# Mutations in a minibinder against ribonuclease VapC

A tryptophan marked the binding site on ribonuclease VapC, lying among aliphatic side chains on a largely helical surface that also carried several charges. A 64-residue minibinder engaged it mainly through its second helix. Nothing was measured in a laboratory; all structures and outcomes were computed.

Target sequence: MVIDTSAIVAIAFNEPEAETYEQKVVDAPRRFISAATVLELAIVIEARLGEAGAAELDLWLHKAGVEIVAVDADQIAVARRAWRSYGKGRHPAGLNYGDCFSYALSKSRSEPLLYKGDDFTRTDIAAA

Starting binder: GLSEKEIVKILYEELFRLLAEKAKKYGPGNKEVYIYSNKIRWYFAKLVNEGKIEEEKEILKKLQ

Backbone model:
Amino acid sequence: MVIDTSAIVAIAFNEPEAETYEQKVVDAPRRFISAATVLELAIVIEARLGEAGAAELDLWLHKAGVEIVAVDADQIAVARRAWRSYGKGRHPAGLNYGDCFSYALSKSRSEPLLYKGDDFTRTDIAAA
Amino acid sequence: GLSEKEIVKILYEELFRLLAEKAKKYGPGNKEVYIYSNKIRWYFAKLVNEGKIEEEKEILKKLQ
């Protein structure tokens, strides 16, 4: 599975979906996250939970065995096509900058995406 | 009376005790124990950031 920012934010802030997402993460055979998504998460989590939250993010990723994947040119080509097809102001799916990295990794690895809500439901991404 | 920090610390230590009981009953590698420990660690980070509890390295070691 690939993990989007929205799923880990839900876990970190104990939203109603948190336990369900944790269970899905544990049950997955492999777990991937874009390096770009990790930076977004670090910024969002530190803004809300401080340095203690940022440290917990690092520990959570390590304990869950989440592989951090570098962004490469092939992923960027996928991300650019995704933004053209589904981007904010272009399509009702309304993918933002961060969404495109999660999308691109999910497509590139042929892995379902773990996300909260309707962020990707109007795209061709399989939900985890 | 007890301060808010003292009350929060007592409650947090009780959560740690309950985690240790679950780990003893189900084993430390159990999925439910793992998920519960993650929930406690995120909550601890929140309390530290809000200034409601001081970071205690001994408690953090036991939650790992």

Each trial mutated the parent, the best binder so far.

## Trial 1: Glu4Asp, Trp42Phe and Glu56Leu

Binder Trp42, on helix 2, touched target Ile11, Ala12, Ile45, Leu49, Glu56, Leu57 and Trp60. Binder Glu4 (helix 1) and Glu56 (helix 3) made no steady contact. With these mutations, the binder was predicted to bind far more tightly, and it became the parent. Phe42 kept target Ala12, Glu56, Leu57 and Trp60, while Asp4 and Leu56 stayed off the interface. The smaller ring may have fitted better, although no mutation was isolated.

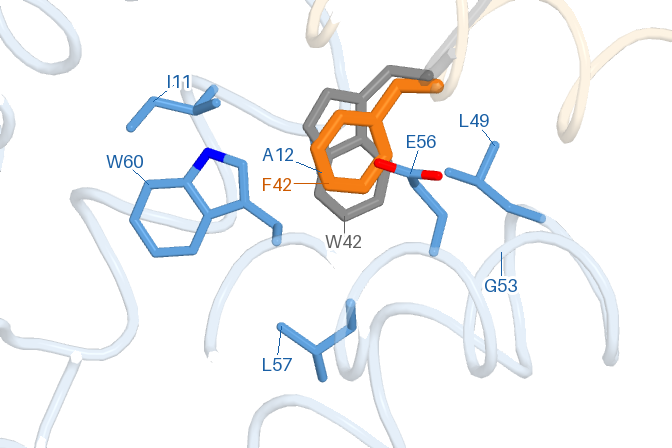
Trp42Phe (old side chain gray, new orange) among target residues (blue) including Ala12, Leu57 and Trp60. In every panel, a dashed line is a polar contact in that particular model; the text goes by what most predictions agree on, which may be fewer bonds.

## Trial 2: Tyr12Arg, Lys31Gln and Lys39Glu

Tyr12, on helix 1, grazed target Ala52. On helix 2, Lys31 met target Val26 and formed a salt bridge with Asp27, while Lys39 touched target Asn14. Computationally, this binder compared unfavorably with the parent. Arg12 brushed target Leu59, and Gln31 and Glu39 hydrogen-bonded to target Gln23 and Asn14, respectively, perhaps too little to repay the lost salt bridge.

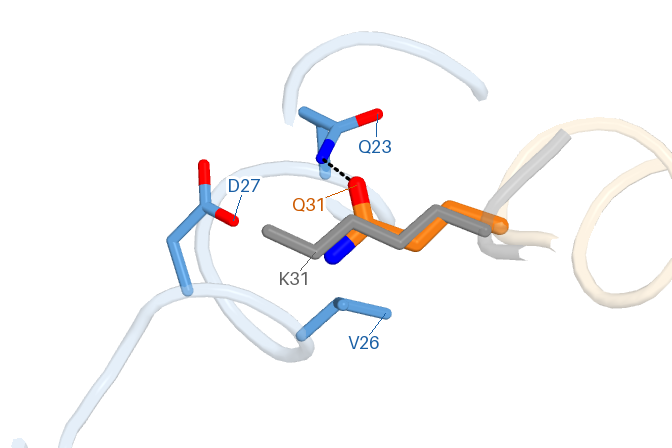
Lys31Gln beside target Gln23, Val26 and Asp27.

## Trial 3: Lys31Arg

Lys31 paired with target Asp27 and leaned on Val26. The predicted effect of arginine was inconsequential, and the parent stayed. Arg31 lost the Val26 contact but kept the salt bridge, suggesting that charge mattered more.

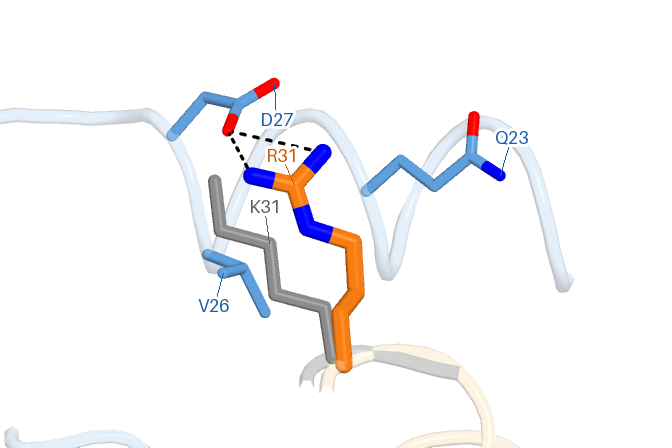
Lys31Arg beside target Gln23, Val26 and Asp27.

## Trial 4: Tyr34Arg, Ile35Val and Lys46Ile

Along helix 2, Tyr34 touched target Val26 and hydrogen-bonded to the Ala64 backbone, Ile35 met target Glu22 and Gln23, and Lys46 met target Leu49. Modelling indicated that the mutations greatly weakened the interface. No reliable binding arrangement emerged, so contacts could not explain the loss.

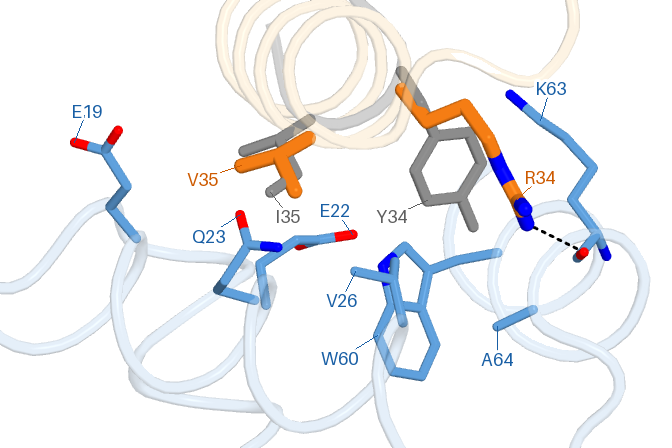
Ile35Val and Tyr34Arg near target Glu22, Gln23, Val26 and Ala64.

## Trial 5: Lys31Ile

Isoleucine replaced the lysine that contacted target Val26 and Asp27. Set against the parent, the variant showed inferior predicted binding. Ile31 still touched Val26 but could not pair with Asp27, again implicating the positive charge.

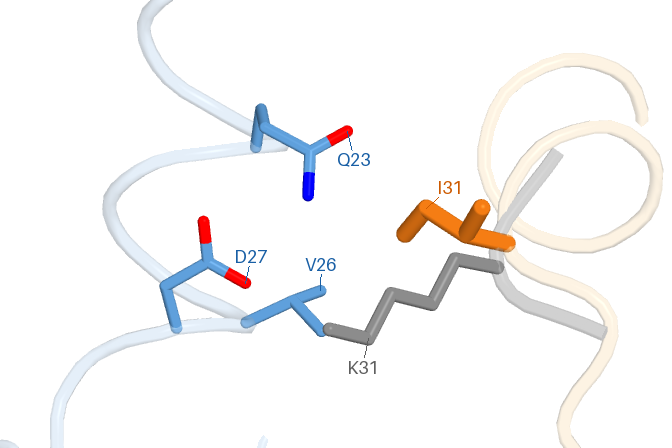
Lys31Ile beside target Gln23, Val26 and Asp27.

## Trial 6: Phe42Ile

Phe42 nestled against target Ala12, Glu56, Leu57 and Trp60. The isoleucine variant was dropped, being predicted to bind far worse. It could not be placed confidently on the target; a short, branched side chain may have failed to fill the ring's space.

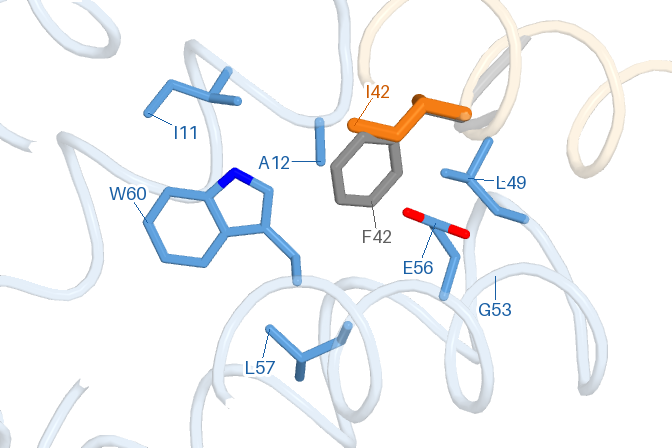
Phe42Ile, laid onto the parent's pose, near target Ala12, Leu57 and Trp60.

## Trial 7: Asn49Tyr

Asn49, late in helix 2, hydrogen-bonded to the target's Arg48 backbone and touched its Leu49 and Gly50. With tyrosine, the modelled binder appeared to bind far less tightly. Tyr49 contacted all three without the hydrogen bond, and binder Val48 lost target Ala52. The hydroxyl-bearing ring may have been hard to accommodate, but the contacts left the size of the loss unexplained.

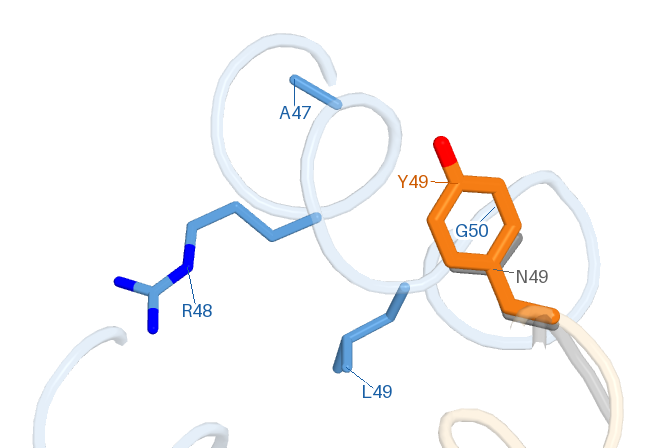
Asn49Tyr beside target Arg48, Leu49 and Gly50.

## Trial 8: Phe16Arg, Asn38Leu and Arg41Gln

Phe16, on helix 1, touched target Leu59. On helix 2, Asn38 met target Trp60 and hydrogen-bonded to Glu22, while Arg41 paired with target Glu56 and lay against Leu59 and Lys63. Computed binding compared very unfavorably with the parent's. Arg16 gained a salt bridge to target Glu56, but Gln41 offered that residue no charge, and Leu38 lost target Glu22. The binder shifted, parting Lys31 from target Asp27, so the original polar pairings may have held the helix in register.

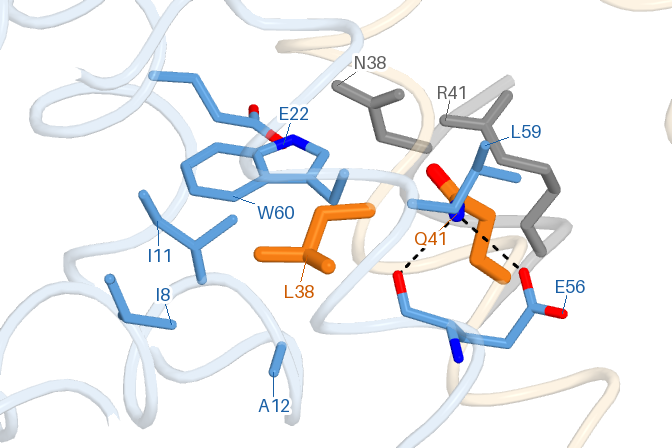
Arg41Gln and Asn38Leu near target Glu22, Glu56 and Trp60.

## Trial 9: Tyr12Leu, Ile35Tyr and Asn49Glu

Tyr12 skimmed target Ala52, Ile35 met target Glu22 and Gln23, and Asn49 engaged target Arg48 through Gly50. The predicted effect was strongly detrimental. No dependable complex resulted, leaving the cause unresolved.

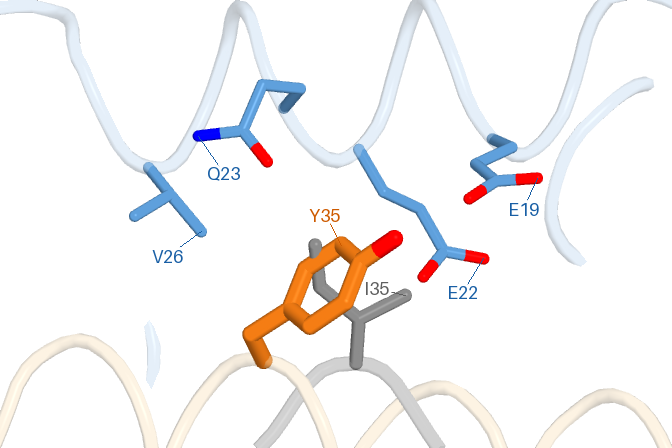
Ile35Tyr near target Glu19, Glu22, Gln23 and Val26.

## Trial 10: Lys39Ser

Lys39 rested on Asn14, in a target loop. According to the model, serine weakened the interface. Ser39 scarcely reached Asn14, probably because it was too short.

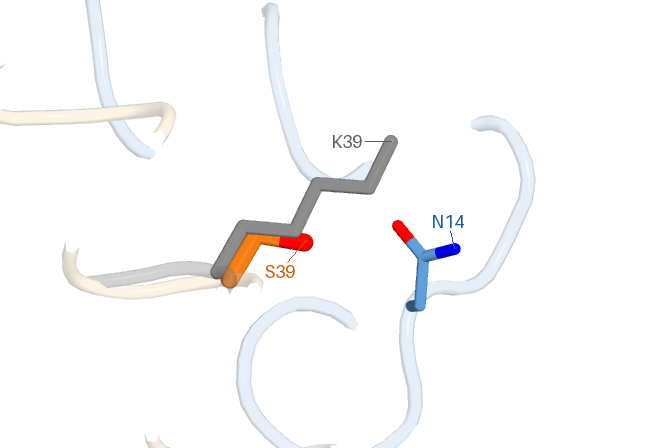
Lys39Ser beside target Asn14.

## Trial 11: Asn38His, Lys39Leu and Phe42Ser

Asn38 and Phe42 both adjoined target Trp60, and Lys39 touched target Asn14. Against the parent, predicted binding was far inferior. No trustworthy placement emerged. Losing the ring could have sufficed, given Phe42Ile, but the mutations were not separated.

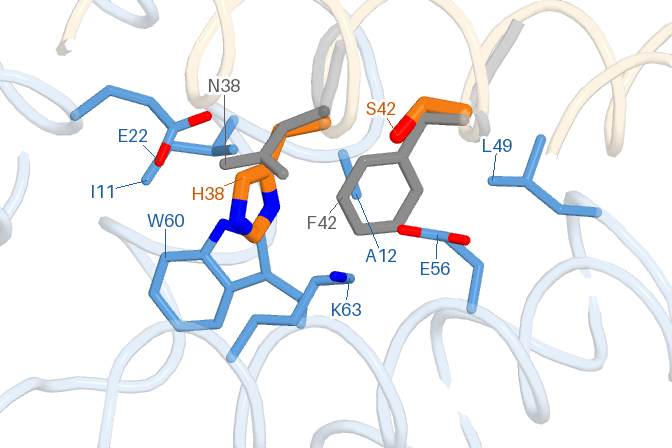
Phe42Ser and Asn38His, laid onto the parent's pose, near target Ala12, Glu22 and Trp60.

## Trial 12: Arg41Ile, Lys46Phe and Asn49Gln

Arg41 paired with target Glu56, Lys46 touched target Leu49, and Asn49 hydrogen-bonded to the target's Arg48 backbone. The variant was discarded, with far worse expected binding. All three replacements still touched the target, but the salt bridge and hydrogen bond disappeared, which plausibly contributed.

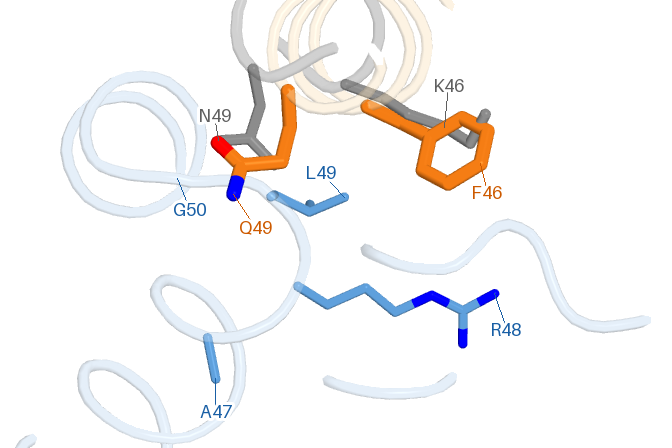
Asn49Gln and Lys46Phe near target Arg48, Leu49 and Gly50.

## Trial 13: Ile10Lys, Tyr12Ile and Ile40Ala

Ile10 (helix 1) and Ile40 (helix 2) lacked steady target contacts, and Tyr12 only grazed target Ala52. With these mutations, the binder was predicted to bind far less tightly. None of the replacements engaged the target, so contacts explained little. Losing two isoleucines may have loosened the binder's own core.

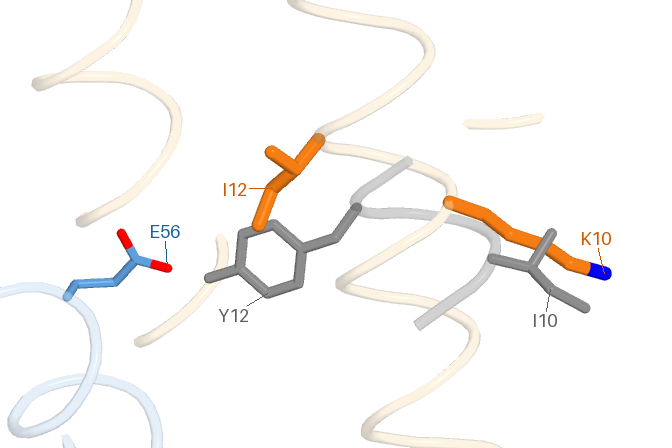
Tyr12Ile and Ile10Lys with target Glu56, the parent laid onto the variant's pose.

## Trial 14: Phe16Asp

Phe16 lay against target Leu59. Computationally, the aspartate variant compared favorably with the parent and replaced it. Asp16 made no lasting contact, while binder Asn38 gained a hydrogen bond to target Lys63. That bond had also appeared in poorer variants, so the contacts did not explain the gain.

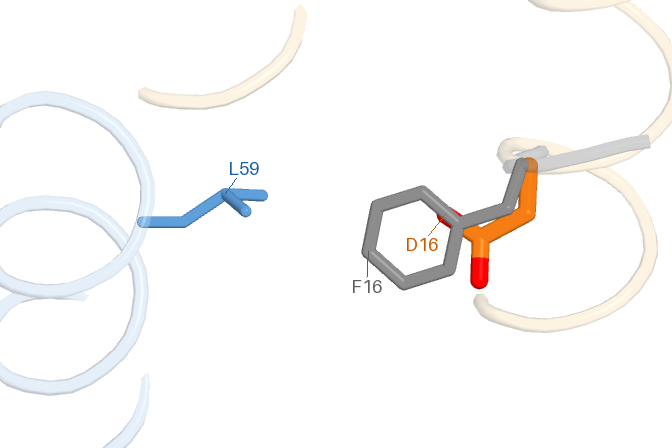
Phe16Asp with target Leu59.

## Trial 15: Asn49Phe

Asn49 still hydrogen-bonded to the target's Arg48 backbone and touched its Leu49 and Gly50. The predicted effect of phenylalanine was negligible, and asparagine stayed. Phe49 covered all three residues, perhaps offsetting the lost bond. The contrast with tyrosine might have reflected the hydroxyl, although the parents also differed.

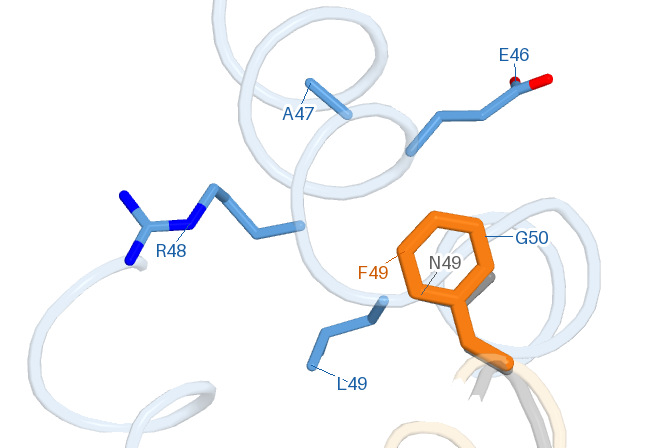
Asn49Phe beside target Arg48, Leu49 and Gly50.

## Trial 16: Asn38Glu

Asn38 hydrogen-bonded to target Glu22 and Lys63 and touched Trp60. Modelling indicated that glutamate weakened the interface. Glu38 kept Trp60 and formed a salt bridge with Lys63 but lost Glu22. An amide, able to both donate and accept hydrogen bonds, probably suited these oppositely charged neighbors better.

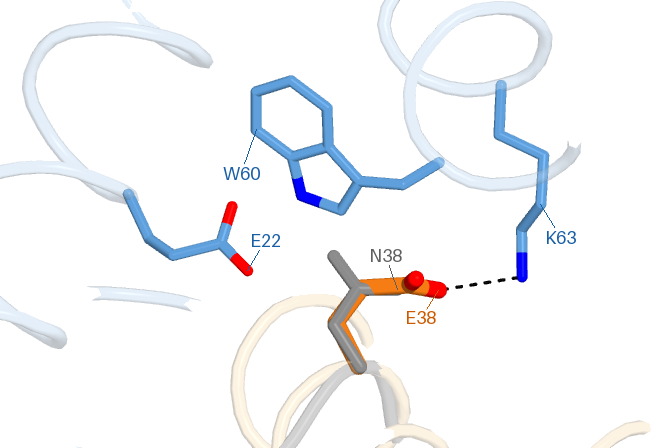
Asn38Glu among target Glu22, Trp60 and Lys63.

## The resulting binder

The best design came from trial 14. It carried Glu4Asp, Phe16Asp, Trp42Phe and Glu56Leu, and was predicted to bind far better than the starting binder, with a confidently modelled interface.

Final binder: GLSDKEIVKILYEELDRLLAEKAKKYGPGNKEVYIYSNKIRFYFAKLVNEGKIEELKEILKKLQ

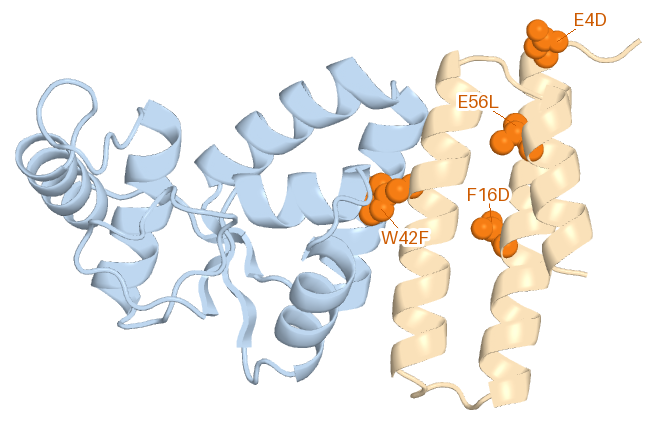
The final complex, with the target pale blue, the binder pale orange and side chains differing from the start as orange spheres.

## What the predictions favored

Helix 2 carried the interface. The predictions favored phenylalanine at binder position 42, against target Ala12, Leu57 and Trp60, and asparagine at 38, between target Glu22 and Lys63. They also favored lysine or arginine at 31 for target Asp27, and lysine over serine at 39 for target Asn14. Position 49 accepted asparagine or phenylalanine. On helix 1, aspartate outperformed phenylalanine at 16 for unclear reasons.

Support for keeping binder Arg41, paired with target Glu56, came only from combined mutations, as did support for binder Tyr34, Ile35 and Lys46 and the possibly structural Ile10 and Ile40. The clearest choices to avoid were isoleucine at 42 and tyrosine at 49, followed by an uncharged residue at 31, serine at 39 and glutamate at 38.